# Designing a nanobody against the Methyloligella Hpt domain protein

The target, the Hpt domain protein from Methyloligella: MPTPSDSVRRAEAAVEALSPSFRAWLGEEVQALVEACRAAETEDFSIESRQGIYLSAHTLKGQASTLGQPQIAKLAASLCRLLGHWRPSEDYRELAAEHVAAIDGVYRRNDPEIANRLAYALVQEMNRRTDALLDAPAESE

The starting nanobody, numbered sequentially along its chain: QVQLQESGGGLVQAGGSLRLSCAVSGIILSTYFNYWYRQAPGKQRELVAIITRSGLTVYADSAKGRFTISRDNTKNTVYLQMDNLKPEDTAVYYCNADRFSDDYWGQGTQVTVSS

The two are predicted to dock like this:
Amino acid sequence: MPTPSDSVRRAEAAVEALSPSFRAWLGEEVQALVEACRAAETEDFSIESRQGIYLSAHTLKGQASTLGQPQIAKLAASLCRLLGHWRPSEDYRELAAEHVAAIDGVYRRNDPEIANRLAYALVQEMNRRTDALLDAPAESE
Amino acid sequence: QVQLQESGGGLVQAGGSLRLSCAVSGIILSTYFNYWYRQAPGKQRELVAIITRSGLTVYADSAKGRFTISRDNTKNTVYLQMDNLKPEDTAVYYCNADRFSDDYWGQGTQVTVSS
């Protein structure tokens, strides 16, 4: 078995060598999420189209922090929560689309200072609005 | 057709103020992230301020405390109030509306700050 020192050294070298590949890989997942969201909008967020969003969001939730984007992982987790407690309404559809826009907006900002500030603000706002929506009484008929 | 039209630039003495406007047609601006960028001669375009779809604001350090981004959804217009201007703020200022792969830019407005 490799020693902890060897494993850490190898992982750090691989991360540095793959930094451009990290961004490209993350970008592909963000693009897939965006495309899934567009498809869902044309289908009024059908069950099938929401599954497409969920697949991409779940991948980002699980991978983005390891790829250096923990705020995208948090946004994706909030989106997964919203999709997992889905109640069909315009408020749910709008908030799902706003999560996707937030993830895309954070990903597209290359300035680390601005990206961190934007990401922190968006995580707080998305979590707050998702909590409020999930805590609201269900509308009858 | 989507159109973003900046205005409000011009020549101002250091310490002065300008208010830039970006009037937008063809899209609903509040459904986009709205940005102000600037580009000085020979330099790369840099982000100045962001207003999010929900109205939260974020600023670059160079703008913080001096510039204020705002949006009037009824006029479909985003603004940049620039106070205590310095010669280093001299640049062409661009507004940008960004959502997914929709990425719209204005033509820019010149701001020149003299000593």

Every structure and binding outcome here is predicted, and none is measured.

## The three CDR loops

Is Arg99His, in the binder's CDR3, predicted to be better, worse or the same as the starting design for binding? Better, and it becomes the incumbent, the design on which further changes are made. The starting nanobody cannot be placed reliably on the target, whereas this mutant can. His99 only grazes the target's Ala101, so its own contacts do not explain the gain.

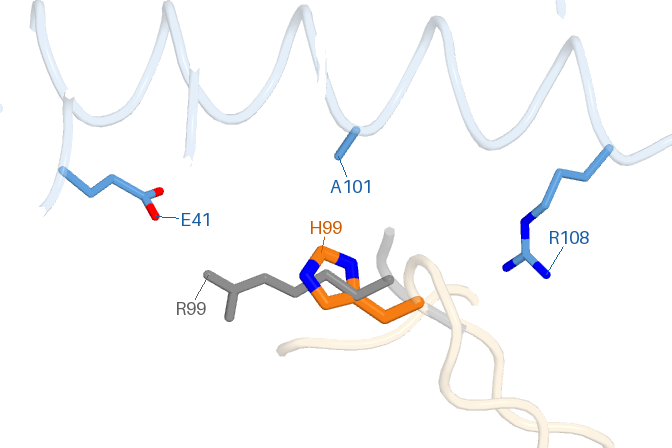
Arg99His beside target Glu41, Ala101 and Arg108, with the old side chain gray, the new one orange and target residues blue. These views use one predicted model apiece and draw its polar contacts as dashes; a bond that most other predictions lack is treated as absent in the text.

Is the mutant with Phe33Arg in CDR1 and Leu56Val in CDR2 worth pursuing? No, it is predicted to bind worse. In the incumbent, Phe33 rests against target Ala101 and Leu122, and Leu56 against target Ala121. The mutant has no dependable placement. A charge facing this nonpolar surface is a plausible cause, though the pair does not separate the changes.

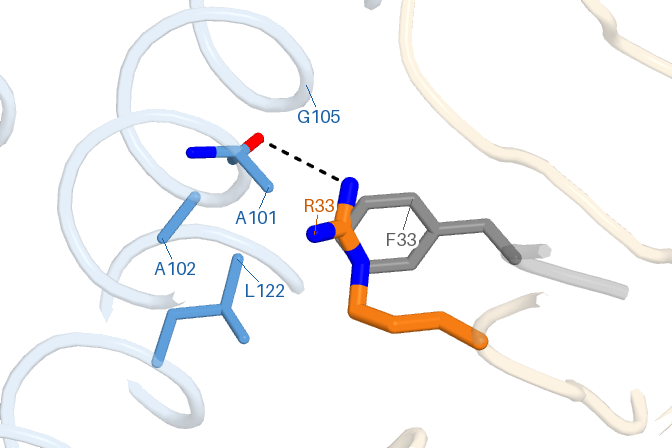
Phe33Arg with target Ala101, Ala102, Gly105 and Leu122.

Do Ser54Val, Leu56Val and Asp98Glu together make a weaker binder? No, a far stronger one by prediction, and all three pass into the new incumbent. In CDR2, Ser54 only brushes the target, but Val54 packs against target Glu98, Glu125, Met126 and Arg129, with a backbone hydrogen bond to Arg129. Val56 keeps target Ala121 and adds Leu122 and Glu125. Compact nonpolar side chains seem to suit this surface, where even charged residues offer hydrocarbon stems to lean on.

In CDR3, the binder's Asp98 forms salt bridges with target Arg108 and Arg109, and its replacement keeps only the latter. Elsewhere, binder Phe33 gains target Gly105 and Leu118, and framework Tyr37 gains a hydrogen bond to target Arg109. The credit belongs to the changes as a group.

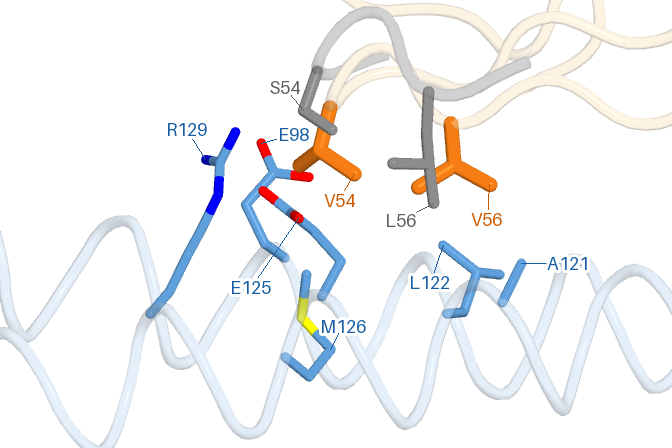
Ser54Val and Leu56Val with target Glu98, Ala121, Leu122, Glu125, Met126 and Arg129.

## The surface around target Leu122

If Thr52Lys and Val54Asn are made in CDR2, is the result a stronger or weaker binder? Much weaker, as modelled. The incumbent's Thr52 lies against target Leu122 and its Val54 against the patch around target Met126, but the mutant finds no convincing position. A long charged side chain and a polar amide probably fit this close packing poorly, and either could be responsible.

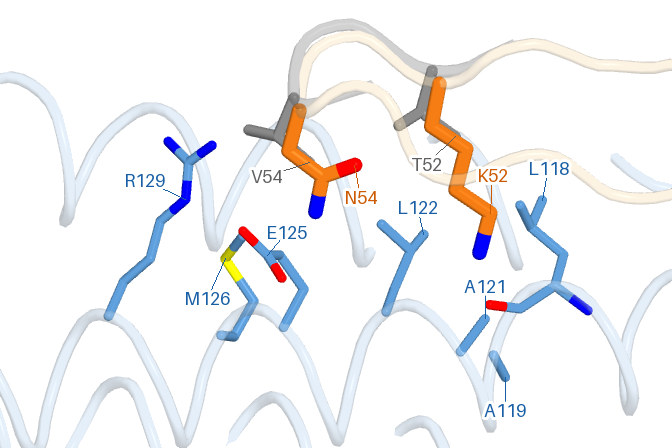
Thr52Lys and Val54Asn laid onto the earlier design's pose, with target Leu122, Glu125, Met126 and Arg129.

Would Phe33Arg alone bind the target better or worse than the incumbent? Far worse, the prediction says. The binder's phenyl ring covers target Ala101, Gly105, Leu118 and Leu122, and with arginine no reliable complex emerges. None of those target residues can balance a buried positive charge, which may add to the cost of losing the ring.

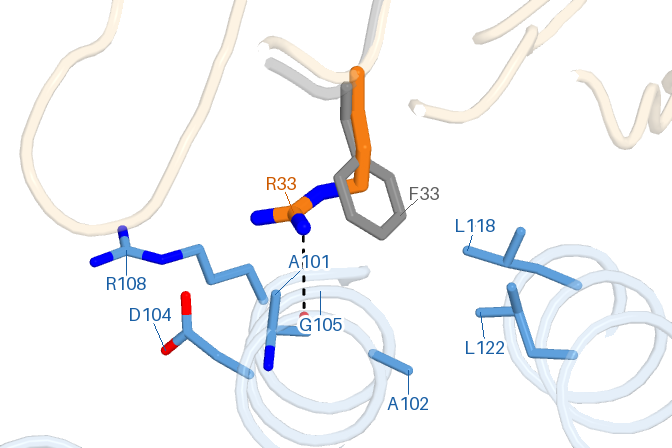
Phe33Arg among target Ala101, Asp104, Gly105, Arg108, Leu118 and Leu122.

## CDR3 and its neighboring loops

Is the mutant combining Phe33Tyr, Glu98Arg and Phe100Ile better, worse or the same for binding? Far worse in the prediction, which cannot settle on a placement. The changes add a hydroxyl to the ring facing the nonpolar patch and reverse the binder charge that pairs with target Arg109. They also remove the Phe100 ring, which lies across target Val34, Val100, Ala101 and Asp104. Any of these could hurt.

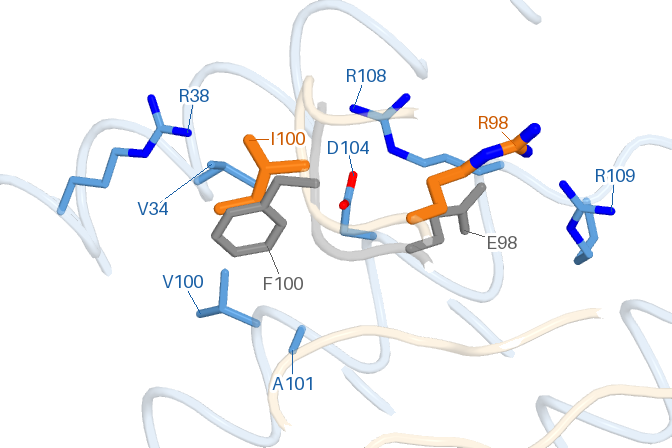
Phe100Ile and Glu98Arg with target Val34, Val100, Ala101, Asp104, Arg108 and Arg109.

Is His99Arg, a return to the starting residue, worth pursuing on this incumbent? No, its computed binding is worse. His99 makes only glancing contact with target Ala101, and Arg99 finds no lasting partner on the target. That small difference says little about why the mutant falls behind.

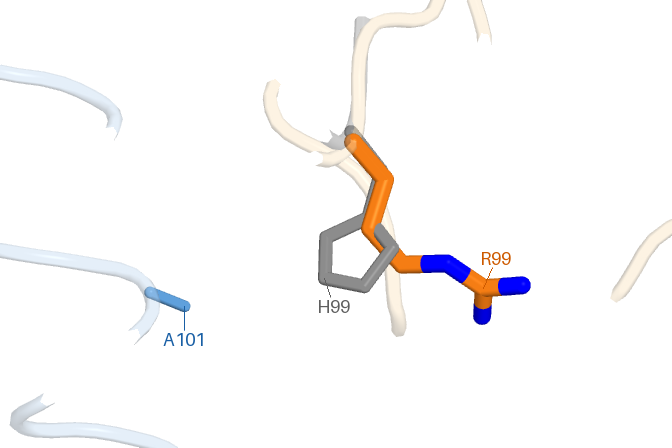
His99Arg next to target Ala101.

Do Thr52Leu, Val54Ile and Glu98Arg weaken the binder? Yes, it is predicted to be weaker. Binder position 52 trades target Leu122 for Glu98 and Leu118. Ile54 makes backbone hydrogen bonds to target Glu98 and Arg129 but lacks valine's packing on Glu125, Met126 and Arg129. Binder Phe33 also leaves target Gly105, Leu118 and Leu122 for Glu98 and Ala102. Meanwhile the binder's Arg98 sits by target Arg108 and Arg109, putting like charges where the incumbent has a salt bridge. Repulsion and altered packing may both contribute.

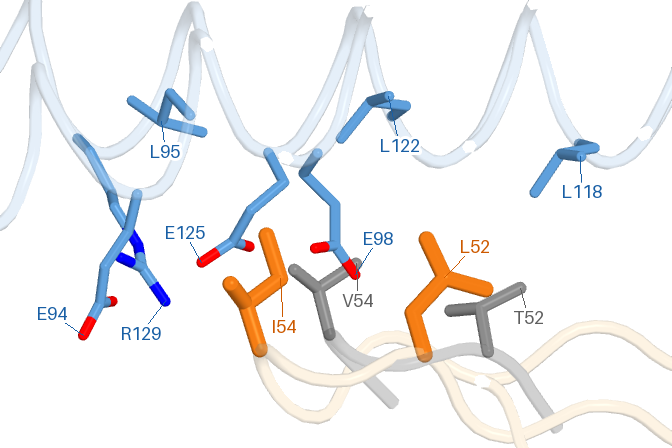
Val54Ile and Thr52Leu with target Glu98, Leu118, Leu122, Glu125 and Arg129.

With Val56Met and Ser101Glu, would you call the result a stronger or weaker binder? Far weaker, by prediction. Ser101 scarcely reaches target Arg38 and Arg108, while Glu101 forms a salt bridge with Arg38, but the whole binder shifts. Met56 meets target Glu125, Met126 and Arg129, giving up valine's hold on Ala121 and Leu122, and binder Phe33 again slides toward target Glu98 and Ala102. The new salt bridge apparently cannot make up for the displaced packing.

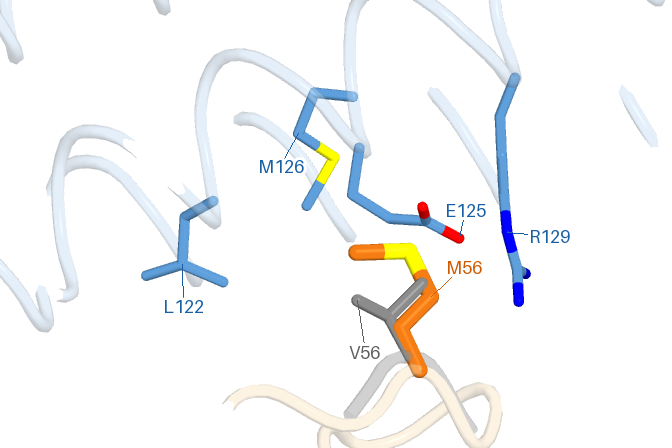
Val56Met, with the old binder laid onto the new pose, near target Leu122, Glu125, Met126 and Arg129.

Would Ser101Asp bind better or worse than the incumbent? Neither; it is modelled as about the same, and serine stays. Aspartate turns a light touch into a salt bridge with target Arg108, while binder Val56 loses target Ala121. These effects may cancel, or the bridge may merely repay the cost of drawing its charges out of water.

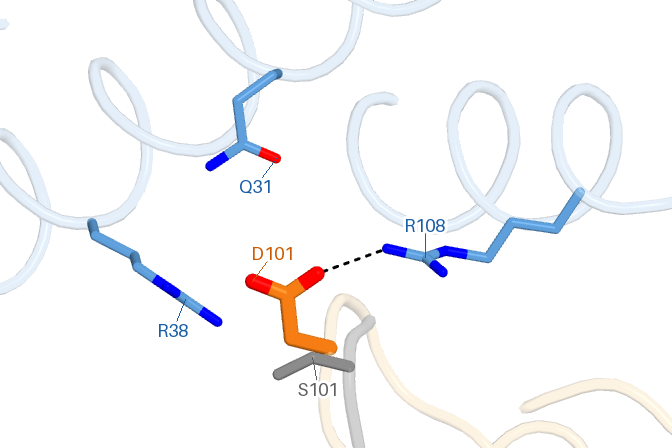
Ser101Asp with target Gln31, Arg38 and Arg108.

## CDR1 and CDR2 against the helices

Is Arg53Tyr, in CDR2, better, worse or the same for binding? Far worse, as computed. Arg53 lies along target Glu98 and Ala101 and forms a salt bridge with that glutamate. Tyrosine merely leans on the glutamate, which suggests that this acidic spot wants a well-placed polar partner more than a bulky ring.

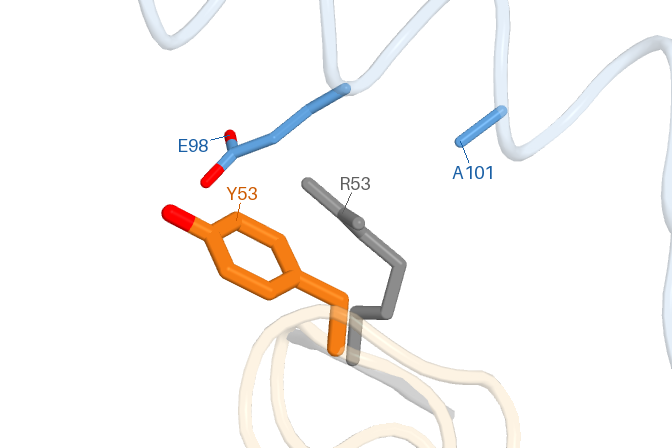
Arg53Tyr with target Glu98 and Ala101.

Is Phe33Leu worth pursuing for binding? No, it is expected to bind far worse. The incumbent's ring spans the target from Ala101 and Gly105 across to Leu118 and Leu122, whereas the leucine mutant cannot be positioned with any certainty. Leucine is nonpolar too, so the size or flatness of the ring seems to matter.

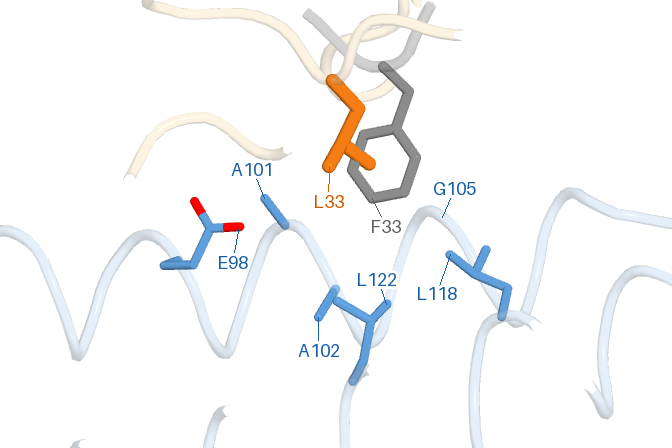
Phe33Leu with target Ala101, Gly105, Leu118 and Leu122.

Does Phe33Val make this a weaker binder? Yes, much weaker in the model. Valine keeps none of the ring's contacts in any steady way, and binder Ile50 also loses its packing against target Leu118. The side chain is probably too short to fill the space between the proteins.

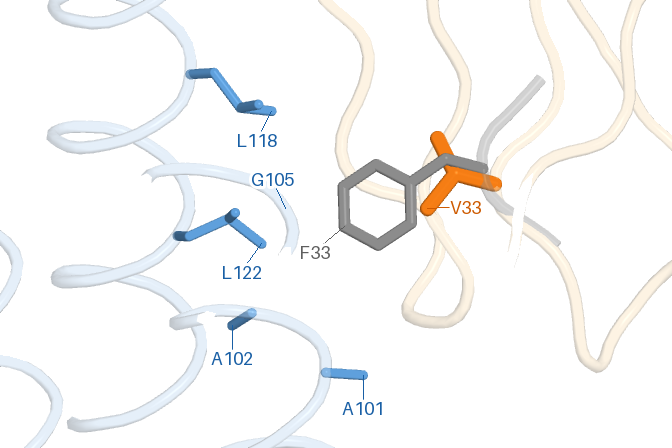
Phe33Val with target Ala101, Ala102, Gly105, Leu118 and Leu122.

If Val56Thr is made, is the binder stronger or weaker? It is predicted to be far weaker. Valine nestles against target Ala121, Leu122 and Glu125, but threonine only skims Ala121. Binder Val54 also loses packing on target Met126 and Arg129, and binder Phe33 on target Leu118. Threonine has nearly valine's shape, with a hydroxyl in place of a methyl, so polarity is the likely problem.

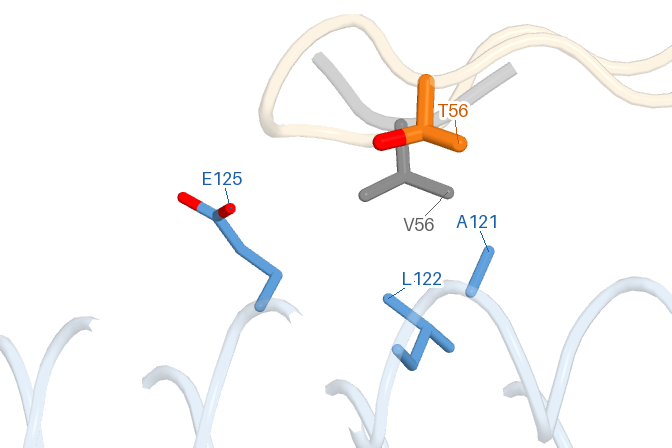
Val56Thr with target Ala121, Leu122 and Glu125.

Would Tyr59Leu, in CDR2, bind better or worse than the incumbent? Neither; predicted binding is comparable, and tyrosine is retained. Either residue makes a backbone hydrogen bond to target Arg117, which may be why the side chain matters little here. Binder Asp61 no longer sits near the like-charged target Glu113, with no evident benefit.

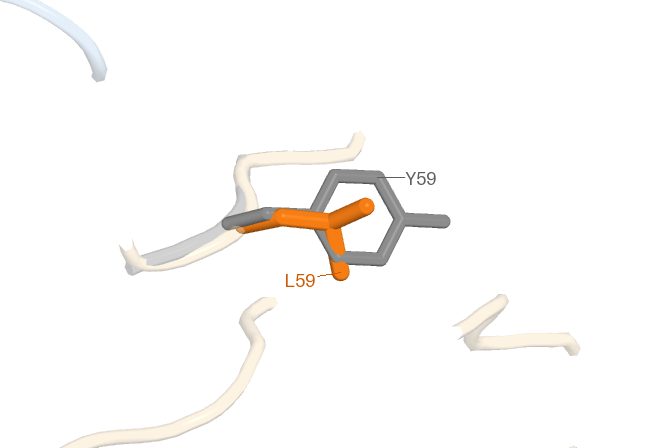
Tyr59Leu, with no target residue close enough to be drawn.

## Polar and aromatic contacts across the interface

Is Arg53Ser together with His99Arg better, worse or the same for binding? Better, as predicted, and both changes join the incumbent. Ser53 replaces the salt bridge to target Glu98 with a hydrogen bond. Where His99 hardly meets the target, Arg99 now forms a salt bridge with target Glu41. Binder Phe100 gains packing and Ser101 a hydrogen bond, both with target Arg38, although Phe33 loses target Leu118.

His99Arg alone is predicted to hurt, so its effect appears to depend on context. Perhaps the small serine lets CDR3 settle closer to the target, but Arg53Ser is not tested by itself.

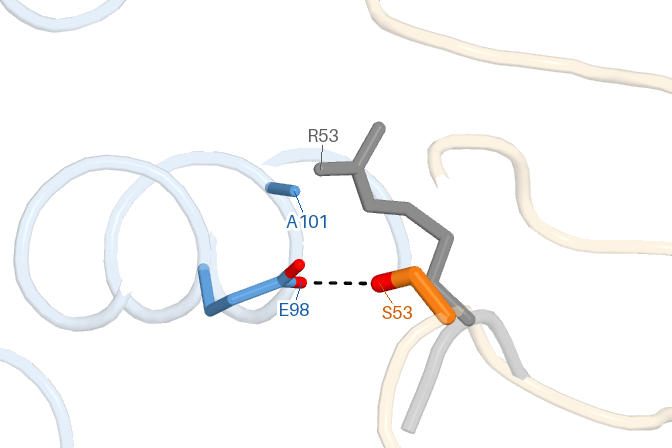
Arg53Ser with target Glu98 and Ala101.

Is the mutant with Phe33Trp, Ser53Phe and Arg99Lys worth pursuing? No, its modelled binding is far worse. Trp33 keeps target Gly105 and Leu122 and exchanges Ala101 for Ala102 and Leu118, while Phe53 presses on target Glu98, Ala101 and Ala102. However, serine's hydrogen bond is gone, and so is the one from binder Tyr37 to target Arg109. Lys99 only brushes target Arg38, leaving no bridge to Glu41. The added bulk seems a poor exchange for these polar links.

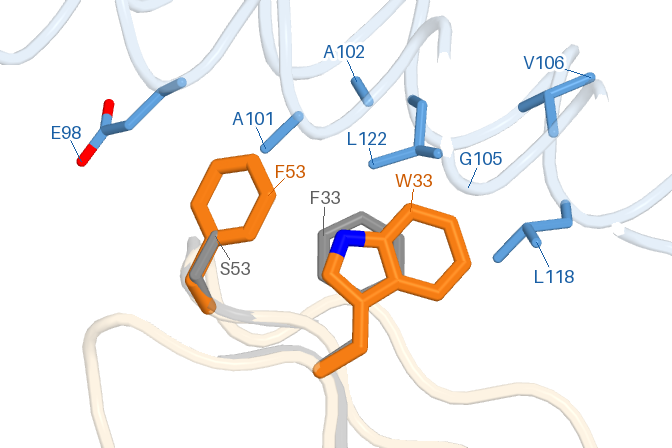
Phe33Trp and Ser53Phe with target Glu98, Ala101, Ala102, Gly105, Leu118 and Leu122.

Do Tyr35Arg, Tyr59Asp and Phe100Leu make a weaker binder? Yes, far weaker by prediction. In CDR1, Tyr35 packs against target Arg109 and hydrogen-bonds to it, whereas Arg35 confronts it with a like charge. Asp59 keeps the backbone bond to target Arg117. Leu100 retains target Val34, Val100 and Ala101 but loses Arg38, Asp104 and the backbone bond to Arg108. The binder's Glu98 gains a bridge to target Arg108 but nears the acidic Asp104, and the hydrogen bonds from binder Tyr37 and Ser53 disappear. Positions 35 and 100 are the likelier culprits, though neither is isolated.

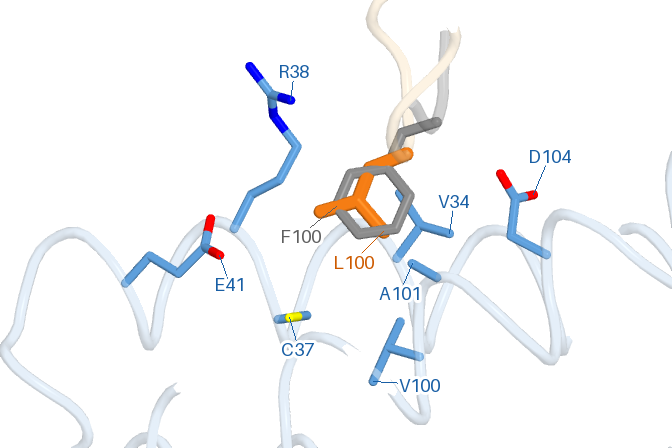
Phe100Leu with target Val34, Arg38, Val100, Ala101 and Asp104.

## The whole interface

The best design carries Arg53Ser, Ser54Val, Leu56Val and Asp98Glu, with position 99 back at its original arginine. It is predicted to bind far better than the start, and its interface is modelled with confidence.

Its sequence: QVQLQESGGGLVQAGGSLRLSCAVSGIILSTYFNYWYRQAPGKQRELVAIITSVGVTVYADSAKGRFTISRDNTKNTVYLQMDNLKPEDTAVYYCNAERFSDDYWGQGTQVTVSS

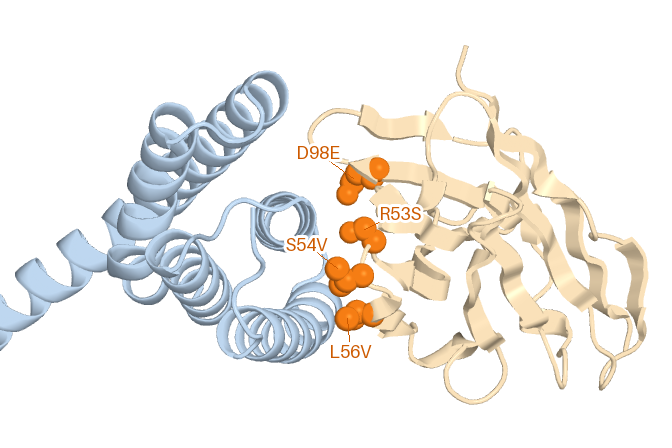
The final complex, with the target pale blue, the binder pale orange and side chains that differ from the start as orange spheres.

What does this target want from a binder? The predictions favor a closely fitted nonpolar center. Binder Phe33 covers target Ala101, Gly105 and Leu122, and arginine, leucine and valine each fare far worse there. Valines at binder positions 54 and 56 follow the target helix from Ala121 to Arg129, while Phe100 covers the surface around target Val34 and Val100. The evidence for positions 54 and 100 comes only from combined changes.

Around that center, the predictions favor complementary polar groups. Binder Tyr35, Tyr37 and Glu98 gather at target Arg109. Ser53 bonds to target Glu98 and Arg99 to target Glu41, and these two are favored as a pair. Binder positions 59 and 101 tolerate leucine and aspartate, respectively, without gain.

The predictions argue against a smaller or charged side chain at binder position 33, a polar one at 56 and an aromatic ring at 53. Less directly, they also discourage a positive charge at 35 or 98, where it would face the target's Arg109.